Interviewer: The target is the N-terminal domain of the thiol:disulfide interchange protein DsbD, from an Ignavibacteria bacterium.
Target sequence: MQLPLRTLATALILVFAAMNAGAQMQSGKEHVTFEKLGQITGSVGQTITVDVKAVIEEGWHTYGLTPTVGPDGLGPEPMTITAGPDTVLVAGKGITIVKGASKHRDEVWGADVEEVAGKVEIKVPLFLPAGLQQGVHNAVITVGFQMCDGQMCLAPEYIDLPIEILINNVRR
Starting binder: RNLILQPAEIDSPDTVTVQLFSVDDPHDHSDATLEAEYEVEFDPDLRDQSQIVEIEYDGDRLLVKRLANGIIIPLRVDN

This is the structural model for those sequences.
């Protein structure tokens, strides 16, 4: 057996991959819009609640904070919300989706499902760590999600929502 | 290196084209580079249940799941 034909086929595969190097990846971020957070004011050691608001495009949905897991132990990525850096802003317990979520037993998944669509509102408790100096600090709330339509799910995405924290320690 | 598996096209009831991208930042996919493209075939006798197909790329395990209702989900197994 001669190998030159296999070598040519391998080279053709590499050329094909290079010719597709400009293909754009469809992003789940294109099907959701988050409202900007702006600035919040607080004091060190306080927990404050921020409303994270979004609109998911019609025909698309994501999944809630509770993992959707089938009998094989695998499912779509749940929504996640984190904050940082942890020297400035820490996400607390009790994150809740107060608008846009619906829960039901889904026999296709074999699991309880929390689907999130349409107008979405999430209440996020945020802790302001001790030791922050008076003044403005920059932080980020990161929302992770996997966007799906009726046929397929796109790769998981992460959106960073900048937030300014004004630490206002009133003089005594 | 961050790898992202994305379904691109349903070719037939049991065949889906899946693209593999690499990105520098897992939170920013605007600079994604296409690394490979796969034709994933599911067993037509298993349409009424979930089925997972494994793809190996450069030592990584990448998974594609088809649900009983036909929805295609890319999965990544962290090691």
């Amino acid at each position: 057996m001669q190998l030159p034909l296999r070598t040519l086929a391998t080279a053709l595969i590499l050329v094909f991959a290079a010719m597709n190097a400009g293909a754009q990846m469809q992003s789940g971020k294109e099907h959701v819009t988050f409202e900007k957070l702006g600035q919040i004011t607080g004091s060190v050691g306080q927990t404050i609640t921020v409303d994270v608001k979004a609109v998911i495009e019609e025909g698309w949905h994501t999944y809630g904070l509770t993992p959707t897991v089938g009998p094989d132990g695998l499912g779509p990525e749940p929504m996640t919300i984190t904050a940082g850096p942890d020297t400035v802003l820490v996400a607390g317990k009790g994150i809740t989706i107060v608008k846009g979520a619906s829960k039901h037993r889904d026999e296709v998944w074999g699991a309880d499902v929390e689907e999130v669509a349409g107008k979405v509102e999430i209440k996020v408790p945020l802790f302001l760590p001790a030791g922050l100096q008076q003044g403005v600090h920059n932080a980020v709330i990161t929302v992770g999600f996997q966007m799906c339509d009726g046929q397929m799910c796109l790769a998981p995405e992460y959106i960073d929502l900048p937030i300014e924290i004004l630490i206002n320690n009133v003089r005594r | 290196r961050n790898l992202i598996l994305q379904p691109a096209e349903i070719d037939s009831p049991d065949t889906v084209t899946v693209q593999l991208f690499s990105v520098d930042d897992p939170h920013d996919h605007s600079d994604a580079t296409l690394e490979a493209e796969y034709e994933v075939e599911f067993d037509p006798d298993l349409r009424d249940q979930s089925q997972i197909v494994e793809i190996e790329y450069d030592g990584d395990r990448l998974l594609v799941k088809r649900l009983a209702n036909g929805i295609i989900i890319p999965l990544r197994v962290d090691n």
The structures here are computed, and the effect of every sequence change is inferred from how a structure prediction model rates the interface, not from a measurement.

Interviewer: The first mutant pairs Asn69Leu, in a binder loop, with Ile73Thr, on the sixth strand. Is it predicted to bind the target more strongly?

Designer: No, it is predicted to be comparable, so the starting design remains the current lead. Leu69 still rests on the target's Val108, as Asn69 did. Thr73 keeps Ile73's contacts with Trp109 and Cys153 and adds a hydrogen bond to Gln146. With the old contacts largely preserved, a level result is unsurprising.

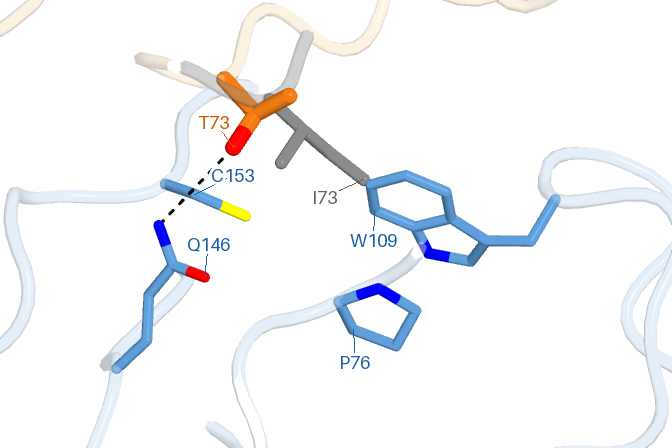
Close-up of Ile73Thr, with the old side chain gray, the new one orange and the target's Pro76, Trp109, Gln146 and Cys153 blue. Throughout, dashed lines are the polar contacts of just the one model drawn; the text follows the consensus of the predictions, so the two can differ.

Interviewer: Next come Gln6Tyr, on the first strand, and Glu37Phe, on the third. Should this be considered a gain-of-binding variant?

Designer: No, it is predicted to lose binding, and the lead stays put. Gln6 lies against Met25 and Leu154, and its side chain hydrogen-bonds to the backbone of Gln26 and Ala155. Tyr6 keeps the packing and the Gln26 bond but gives up the one to Ala155. Phe37 gains Phe16, which Glu37 only grazed, while the binder's Ala32 comes away from Met25. The lost polar contact may contribute, though the two swaps aren't separated.

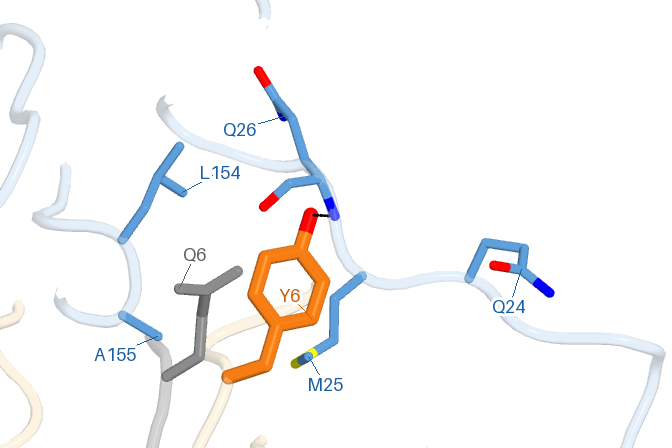
Close-up of Gln6Tyr beside the target's Gln24, Met25, Gln26, Leu154 and Ala155.

Interviewer: What do Thr33Val, on the third strand, and Gln49Asn, in a loop, do to binding?

Designer: They are predicted to strengthen it, and the pair becomes the current lead. None of the four side chains, old or new, has a steady contact with the target, so the contacts don't explain the gain.

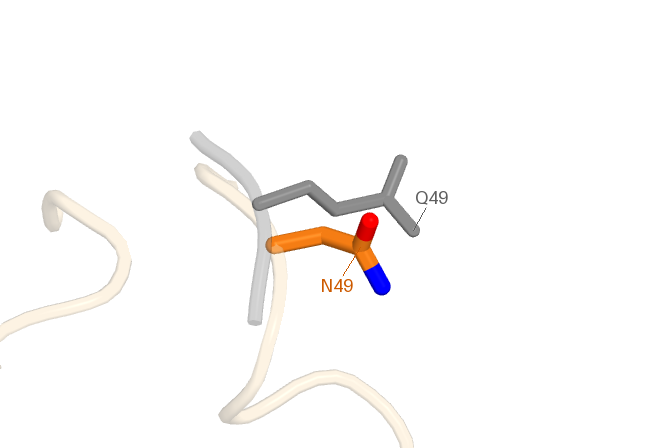
Close-up of Gln49Asn, where no target residue is close enough to be drawn.

Interviewer: Does combining Ile10Ser, on the first strand, with Glu39Ile, on the third, leave binding intact?

Designer: No, the model expects it to impair binding, so the lead is unchanged. Ile10 sits against Gln151 and Met152, and Ser10 holds neither. Ile39 merely grazes Leu12 and Ile13, where Glu39 had no steady partner. A likely reason is that serine is too small and polar to replace isoleucine's greasy contact with Met152.

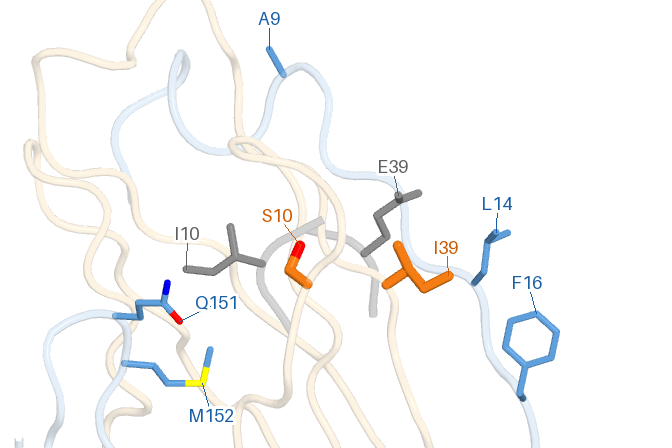
Close-up of Ile10Ser and Glu39Ile, with the target's Ala9, Leu14, Phe16, Gln151 and Met152.

Interviewer: Now Pro7Tyr, on the first strand, with Lys65Leu, on the fifth. Is this mutant predicted to bind more strongly?

Designer: No, it is predicted to bind far more weakly, and the lead holds. Pro7 had packed against Met152. Lys65 had formed a salt bridge with Asp72 and a side-chain hydrogen bond to Leu74's backbone. The model doesn't settle on a reliable placement for the mutant, so its new contacts can't be read. Leucine has no charge to offer Asp72, which may be part of the problem, but Pro7Tyr could matter too.

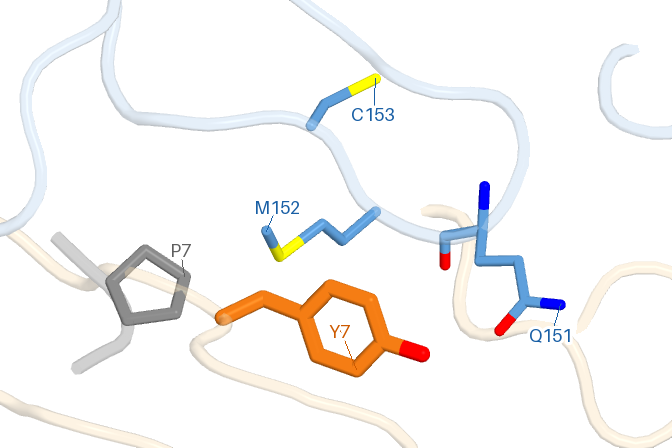
Close-up of Pro7Tyr near the target's Gln151, Met152 and Cys153.

Interviewer: Should Ala68Arg, in a loop, plus Ile72Trp, on the sixth strand, be considered a gain-of-binding variant?

Designer: No, a loss is predicted, and the lead stays. Trp72 keeps the backbone pairing with Gln151 and Cys153 but loses Ile72's packing on Met152. Arg68 gives up a slight touch on Val108. Nearby, Lys65 loses its bond to Leu74's backbone, Leu67 leaves Trp109 and Asn69 leaves Val108. Tryptophan's bulk may fit poorly here, though Ala68Arg could share the blame.

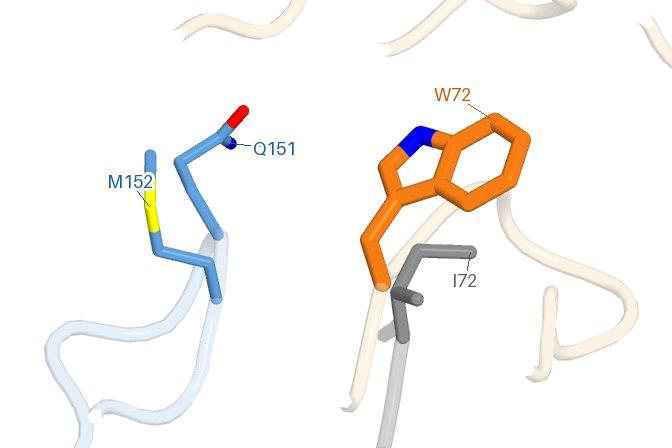
Close-up of Ile72Trp beside the target's Gln151 and Met152.

Interviewer: What does Ile10Phe do to binding when joined by Gly70Tyr, on the sixth strand?

Designer: It is predicted to weaken binding, so the lead is kept. Phe10 only skims Gln151 and Met152, where Ile10 packed firmly. Tyr70 does gain Val108 and Gly150, but Leu67 trades Trp109 for Glu107, and Asn69 loses Val108. The larger side chains seem to bring new contacts at the expense of established ones.

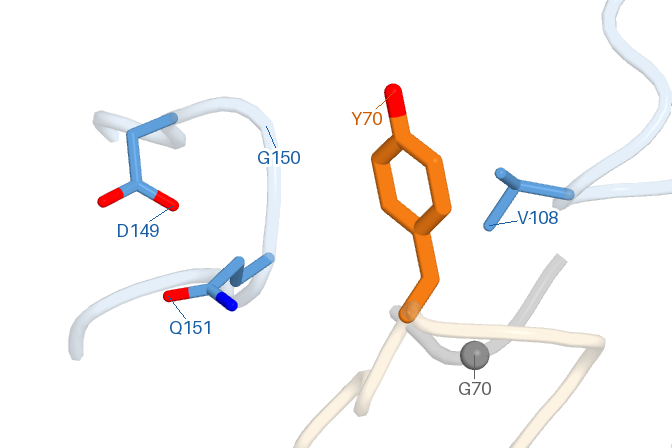
Close-up of Gly70Tyr with the target's Val108, Asp149, Gly150 and Gln151.

Interviewer: Does a mutant with His29Arg, in a loop, and Ile71Thr, on the sixth strand, leave binding intact?

Designer: Yes, and it is predicted to improve it, making this the current lead. Arg29 keeps His29's packing on Met25 and Glu157, adds a salt bridge with Glu157, and its side chain hydrogen-bonds to Pro156's backbone. Thr71 stays on Gln151 and bonds to Gly150's backbone. Arginine's positive charge plausibly suits Glu157, although Ile71Thr may also help.

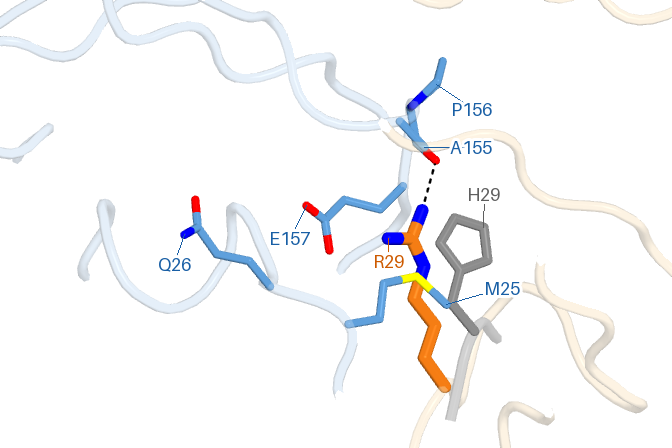
Close-up of His29Arg among the target's Met25, Gln26, Ala155, Pro156 and Glu157.

Interviewer: On that lead, take Ala8Met, on the first strand, and Arg76Ile, on the sixth. Is stronger binding predicted?

Designer: No, weaker binding is predicted, and the lead remains. Met8 still just brushes Met152, as Ala8 did. Arg76 had a salt bridge with Glu77 and a hydrogen bond to Tyr158, while Ile76 packs on Glu77 and Pro156 instead. Swapping a charged partner for a greasy one beside Glu77 is a plausible cost.

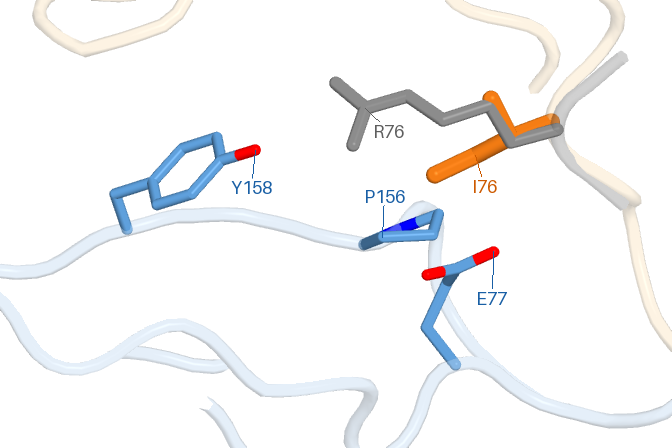
Close-up of Arg76Ile with the target's Glu77, Pro156 and Tyr158.

Interviewer: Should Phe21Ile, on the second strand, with Arg29Met be considered a gain-of-binding variant?

Designer: No, it is predicted to lose binding heavily, so the lead stands. Met29 still touches Met25 but loses Glu157 and the bond to Pro156's backbone. Ile21 keeps Met25 but not Ala23, and the binder's Ile4 also leaves Met25. Methionine can't replace arginine's charge opposite Glu157, a likely factor, but the smaller side chain at 21 may count as well.

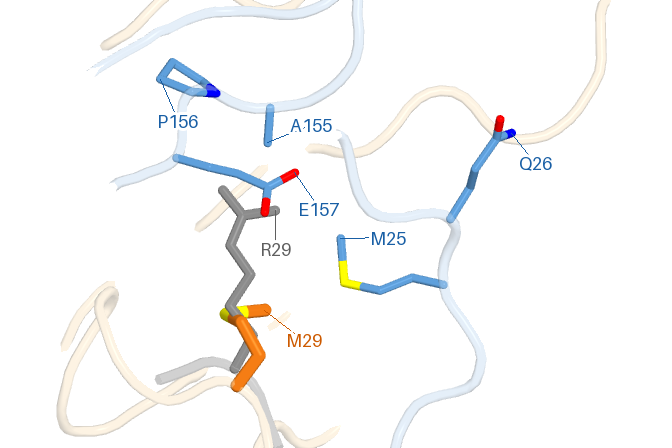
Close-up of Arg29Met near the target's Met25, Gln26, Ala155, Pro156 and Glu157.

Interviewer: What do Arg29His and Asn69Phe do to binding together?

Designer: They are predicted to weaken it, and the lead doesn't move. His29 retains the packing on Met25 and Glu157 and a hydrogen bond to Glu157, but loses the salt bridge and the link to Pro156's backbone. Phe69 has no steady contact, whereas Asn69 rested on Val108. Either loss could account for the drop.

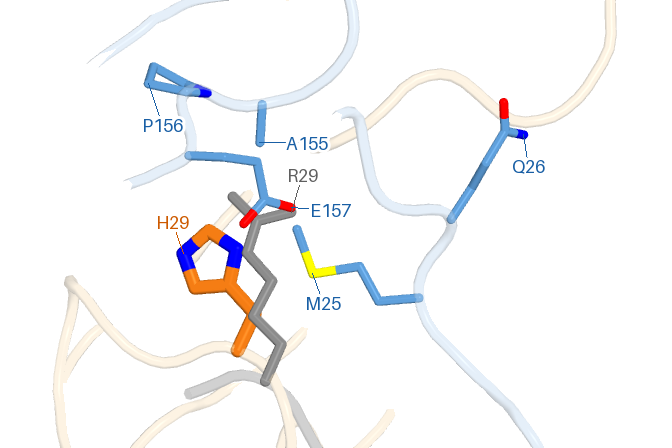
Close-up of Arg29His with the target's Met25, Gln26, Ala155, Pro156 and Glu157.

Interviewer: Does pairing Glu37Ile with Ile52Ser, on the fourth strand, leave binding intact?

Designer: Yes, it is predicted to be essentially untouched, so the lead is retained. Glu37 grazes Leu14, Val15 and Phe16, and Ile37 still grazes the first two. Ser52 only brushes Leu74, where Ile52 had packed. These contacts appear to carry little weight, at least in this combination.

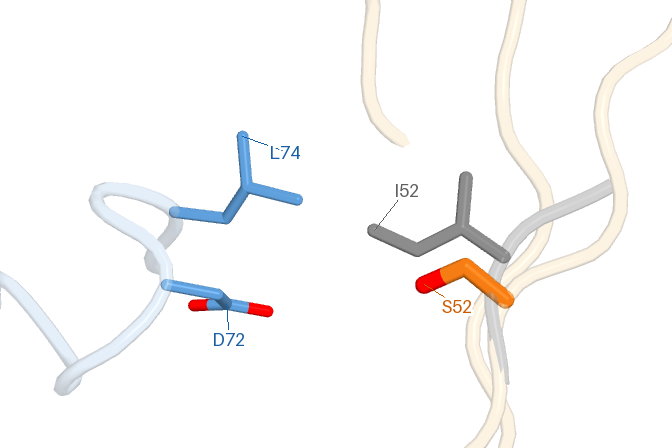
Close-up of Ile52Ser beside the target's Asp72 and Leu74.

Interviewer: Two third-strand swaps follow, Ala36Phe and Glu41Ser. Is that mutant predicted to bind more strongly?

Designer: No, it is predicted to be comparable, and the lead is unchanged. Phe36 gains packing on Val15, and position 41 goes from grazing Thr10 and Ala11 to grazing Leu12. Arg76 loses both its salt bridge with Glu77 and its bond to Tyr158, yet the prediction stays level, so those contacts may not be decisive.

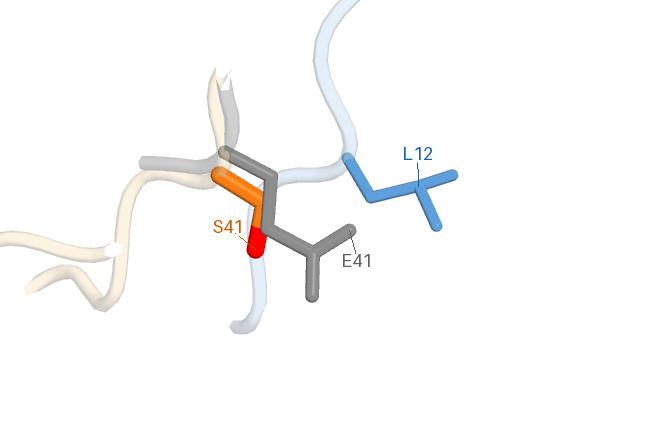
Close-up of Glu41Ser near the target's Leu12.

Interviewer: Should Leu62Phe, on the fifth strand, together with Ala68Pro, in the loop, be considered a gain-of-binding variant?

Designer: Yes, it is predicted to gain binding, and it becomes the current lead. Pro68 packs against Val108, which Ala68 only brushed. Position 62 has no steady target contact before or after. Proline's larger nonpolar surface may suit Val108, but a contribution from Phe62 can't be excluded.

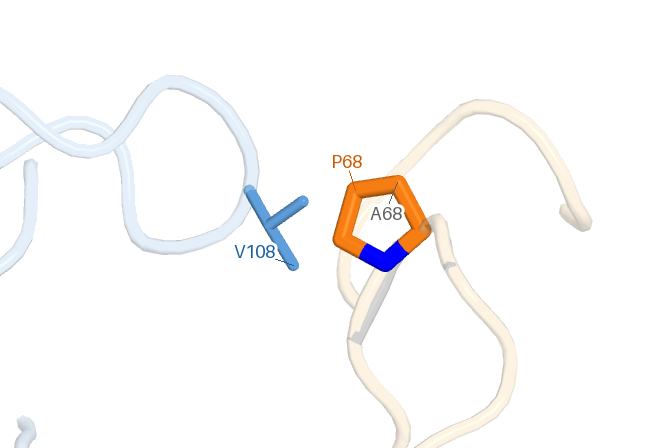
Close-up of Ala68Pro against the target's Val108.

Interviewer: What do Leu67Ala, on the fifth strand, and Leu75Phe, on the sixth, do to binding?

Designer: They are predicted to strengthen it, and this mutant takes over as the current lead. Ala67 keeps Val108 but gives up Trp109. Phe75 keeps Leu74 and picks up Trp109. Lys65's side chain now bonds to the backbone of Val108 instead of Leu74. An aromatic ring is a natural partner for Trp109, though the two swaps are untested apart.

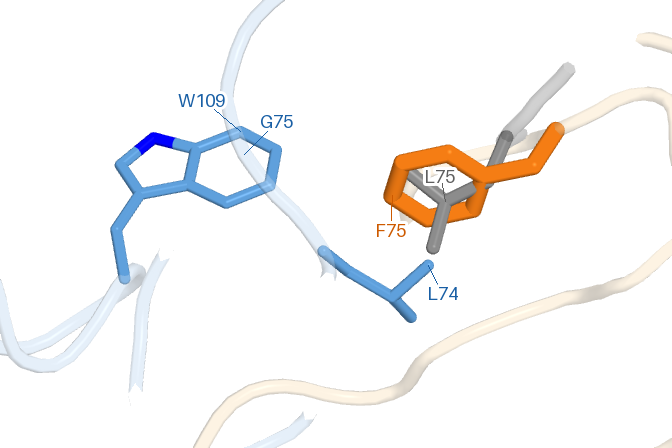
Close-up of Leu75Phe, with the old binder laid onto the new pose and the target's Leu74, Gly75 and Trp109 shown.

Interviewer: Does Leu46Lys, in a loop, with Asp60His, on the fifth strand, leave binding intact?

Designer: Yes, it is predicted to be essentially untouched, so the lead stays. Neither position has a steady target contact before or after, which fits the flat result. Thr71 does lose its packing on Met152.

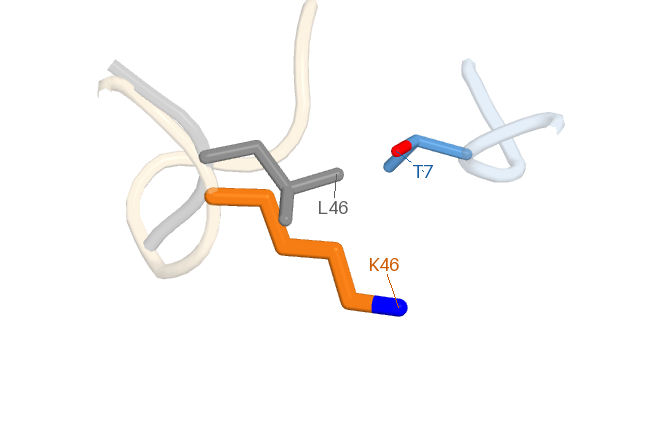
Close-up of Leu46Lys, with the target's Thr7 drawn.

Interviewer: And Glu41Asp with Glu54Asp, on the third and fourth strands: is stronger binding predicted?

Designer: No, it is predicted to be comparable, and the lead is kept. Asp41 gains backbone pairing with Thr10, and position 54 touches nothing steadily. Both swaps preserve the negative charge, so a small effect is plausible.

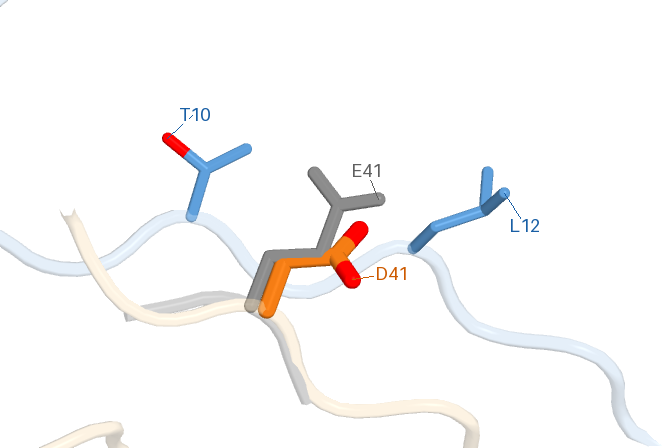
Close-up of Glu41Asp with the target's Thr10 and Leu12.

Interviewer: So which design finishes as the overall best?

Designer: The mutant that brought in Leu67Ala and Leu75Phe, on top of the earlier swaps carried forward. It is predicted to bind far better than the starting design.
Final binder: RNLILQPAEIDSPDTVTVQLFSVDDPHDRSDAVLEAEYEVEFDPDLRDNSQIVEIEYDGDRFLVKRAPNGTIIPFRVDN

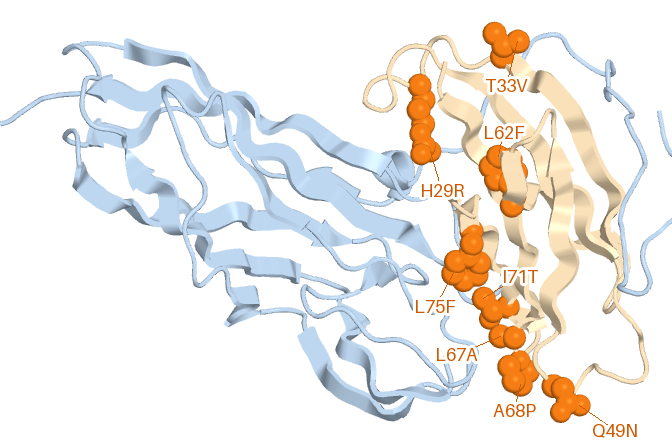
The whole final complex, with the target pale blue, the binder pale orange and the side chains that differ from the start as orange spheres.

Interviewer: What does this target want from a binder?

Designer: On the first strand, the predictions favor Ile10 against Gln151 and Met152; both serine and phenylalanine there came with losses. They also favor Gln6, whose side chain reaches the backbone of Gln26 and Ala155. At position 29, a positive charge facing Glu157 looks best: arginine arrived with a gain, while methionine and histidine came with losses, always alongside another swap. Lys65, opposite Asp72, is worth keeping, although its one replacement was paired with Pro7Tyr.

On the sixth strand, Ile72 pairs with the backbone of Gln151 and Cys153, and tryptophan there is best avoided. An aromatic at 75 seems to suit Leu74 and Trp109, with a small residue at 67. Near Val108, proline at 68 looks favorable and arginine doesn't, while Asn69 tolerates leucine better than phenylalanine. All of these were tested in pairs, so they are leanings rather than rules.

The broader caution is against trading an established polar or snug contact for sheer bulk. Contacts alone aren't a complete guide either, since Thr33Val and Gln49Asn came with a predicted gain without touching the target.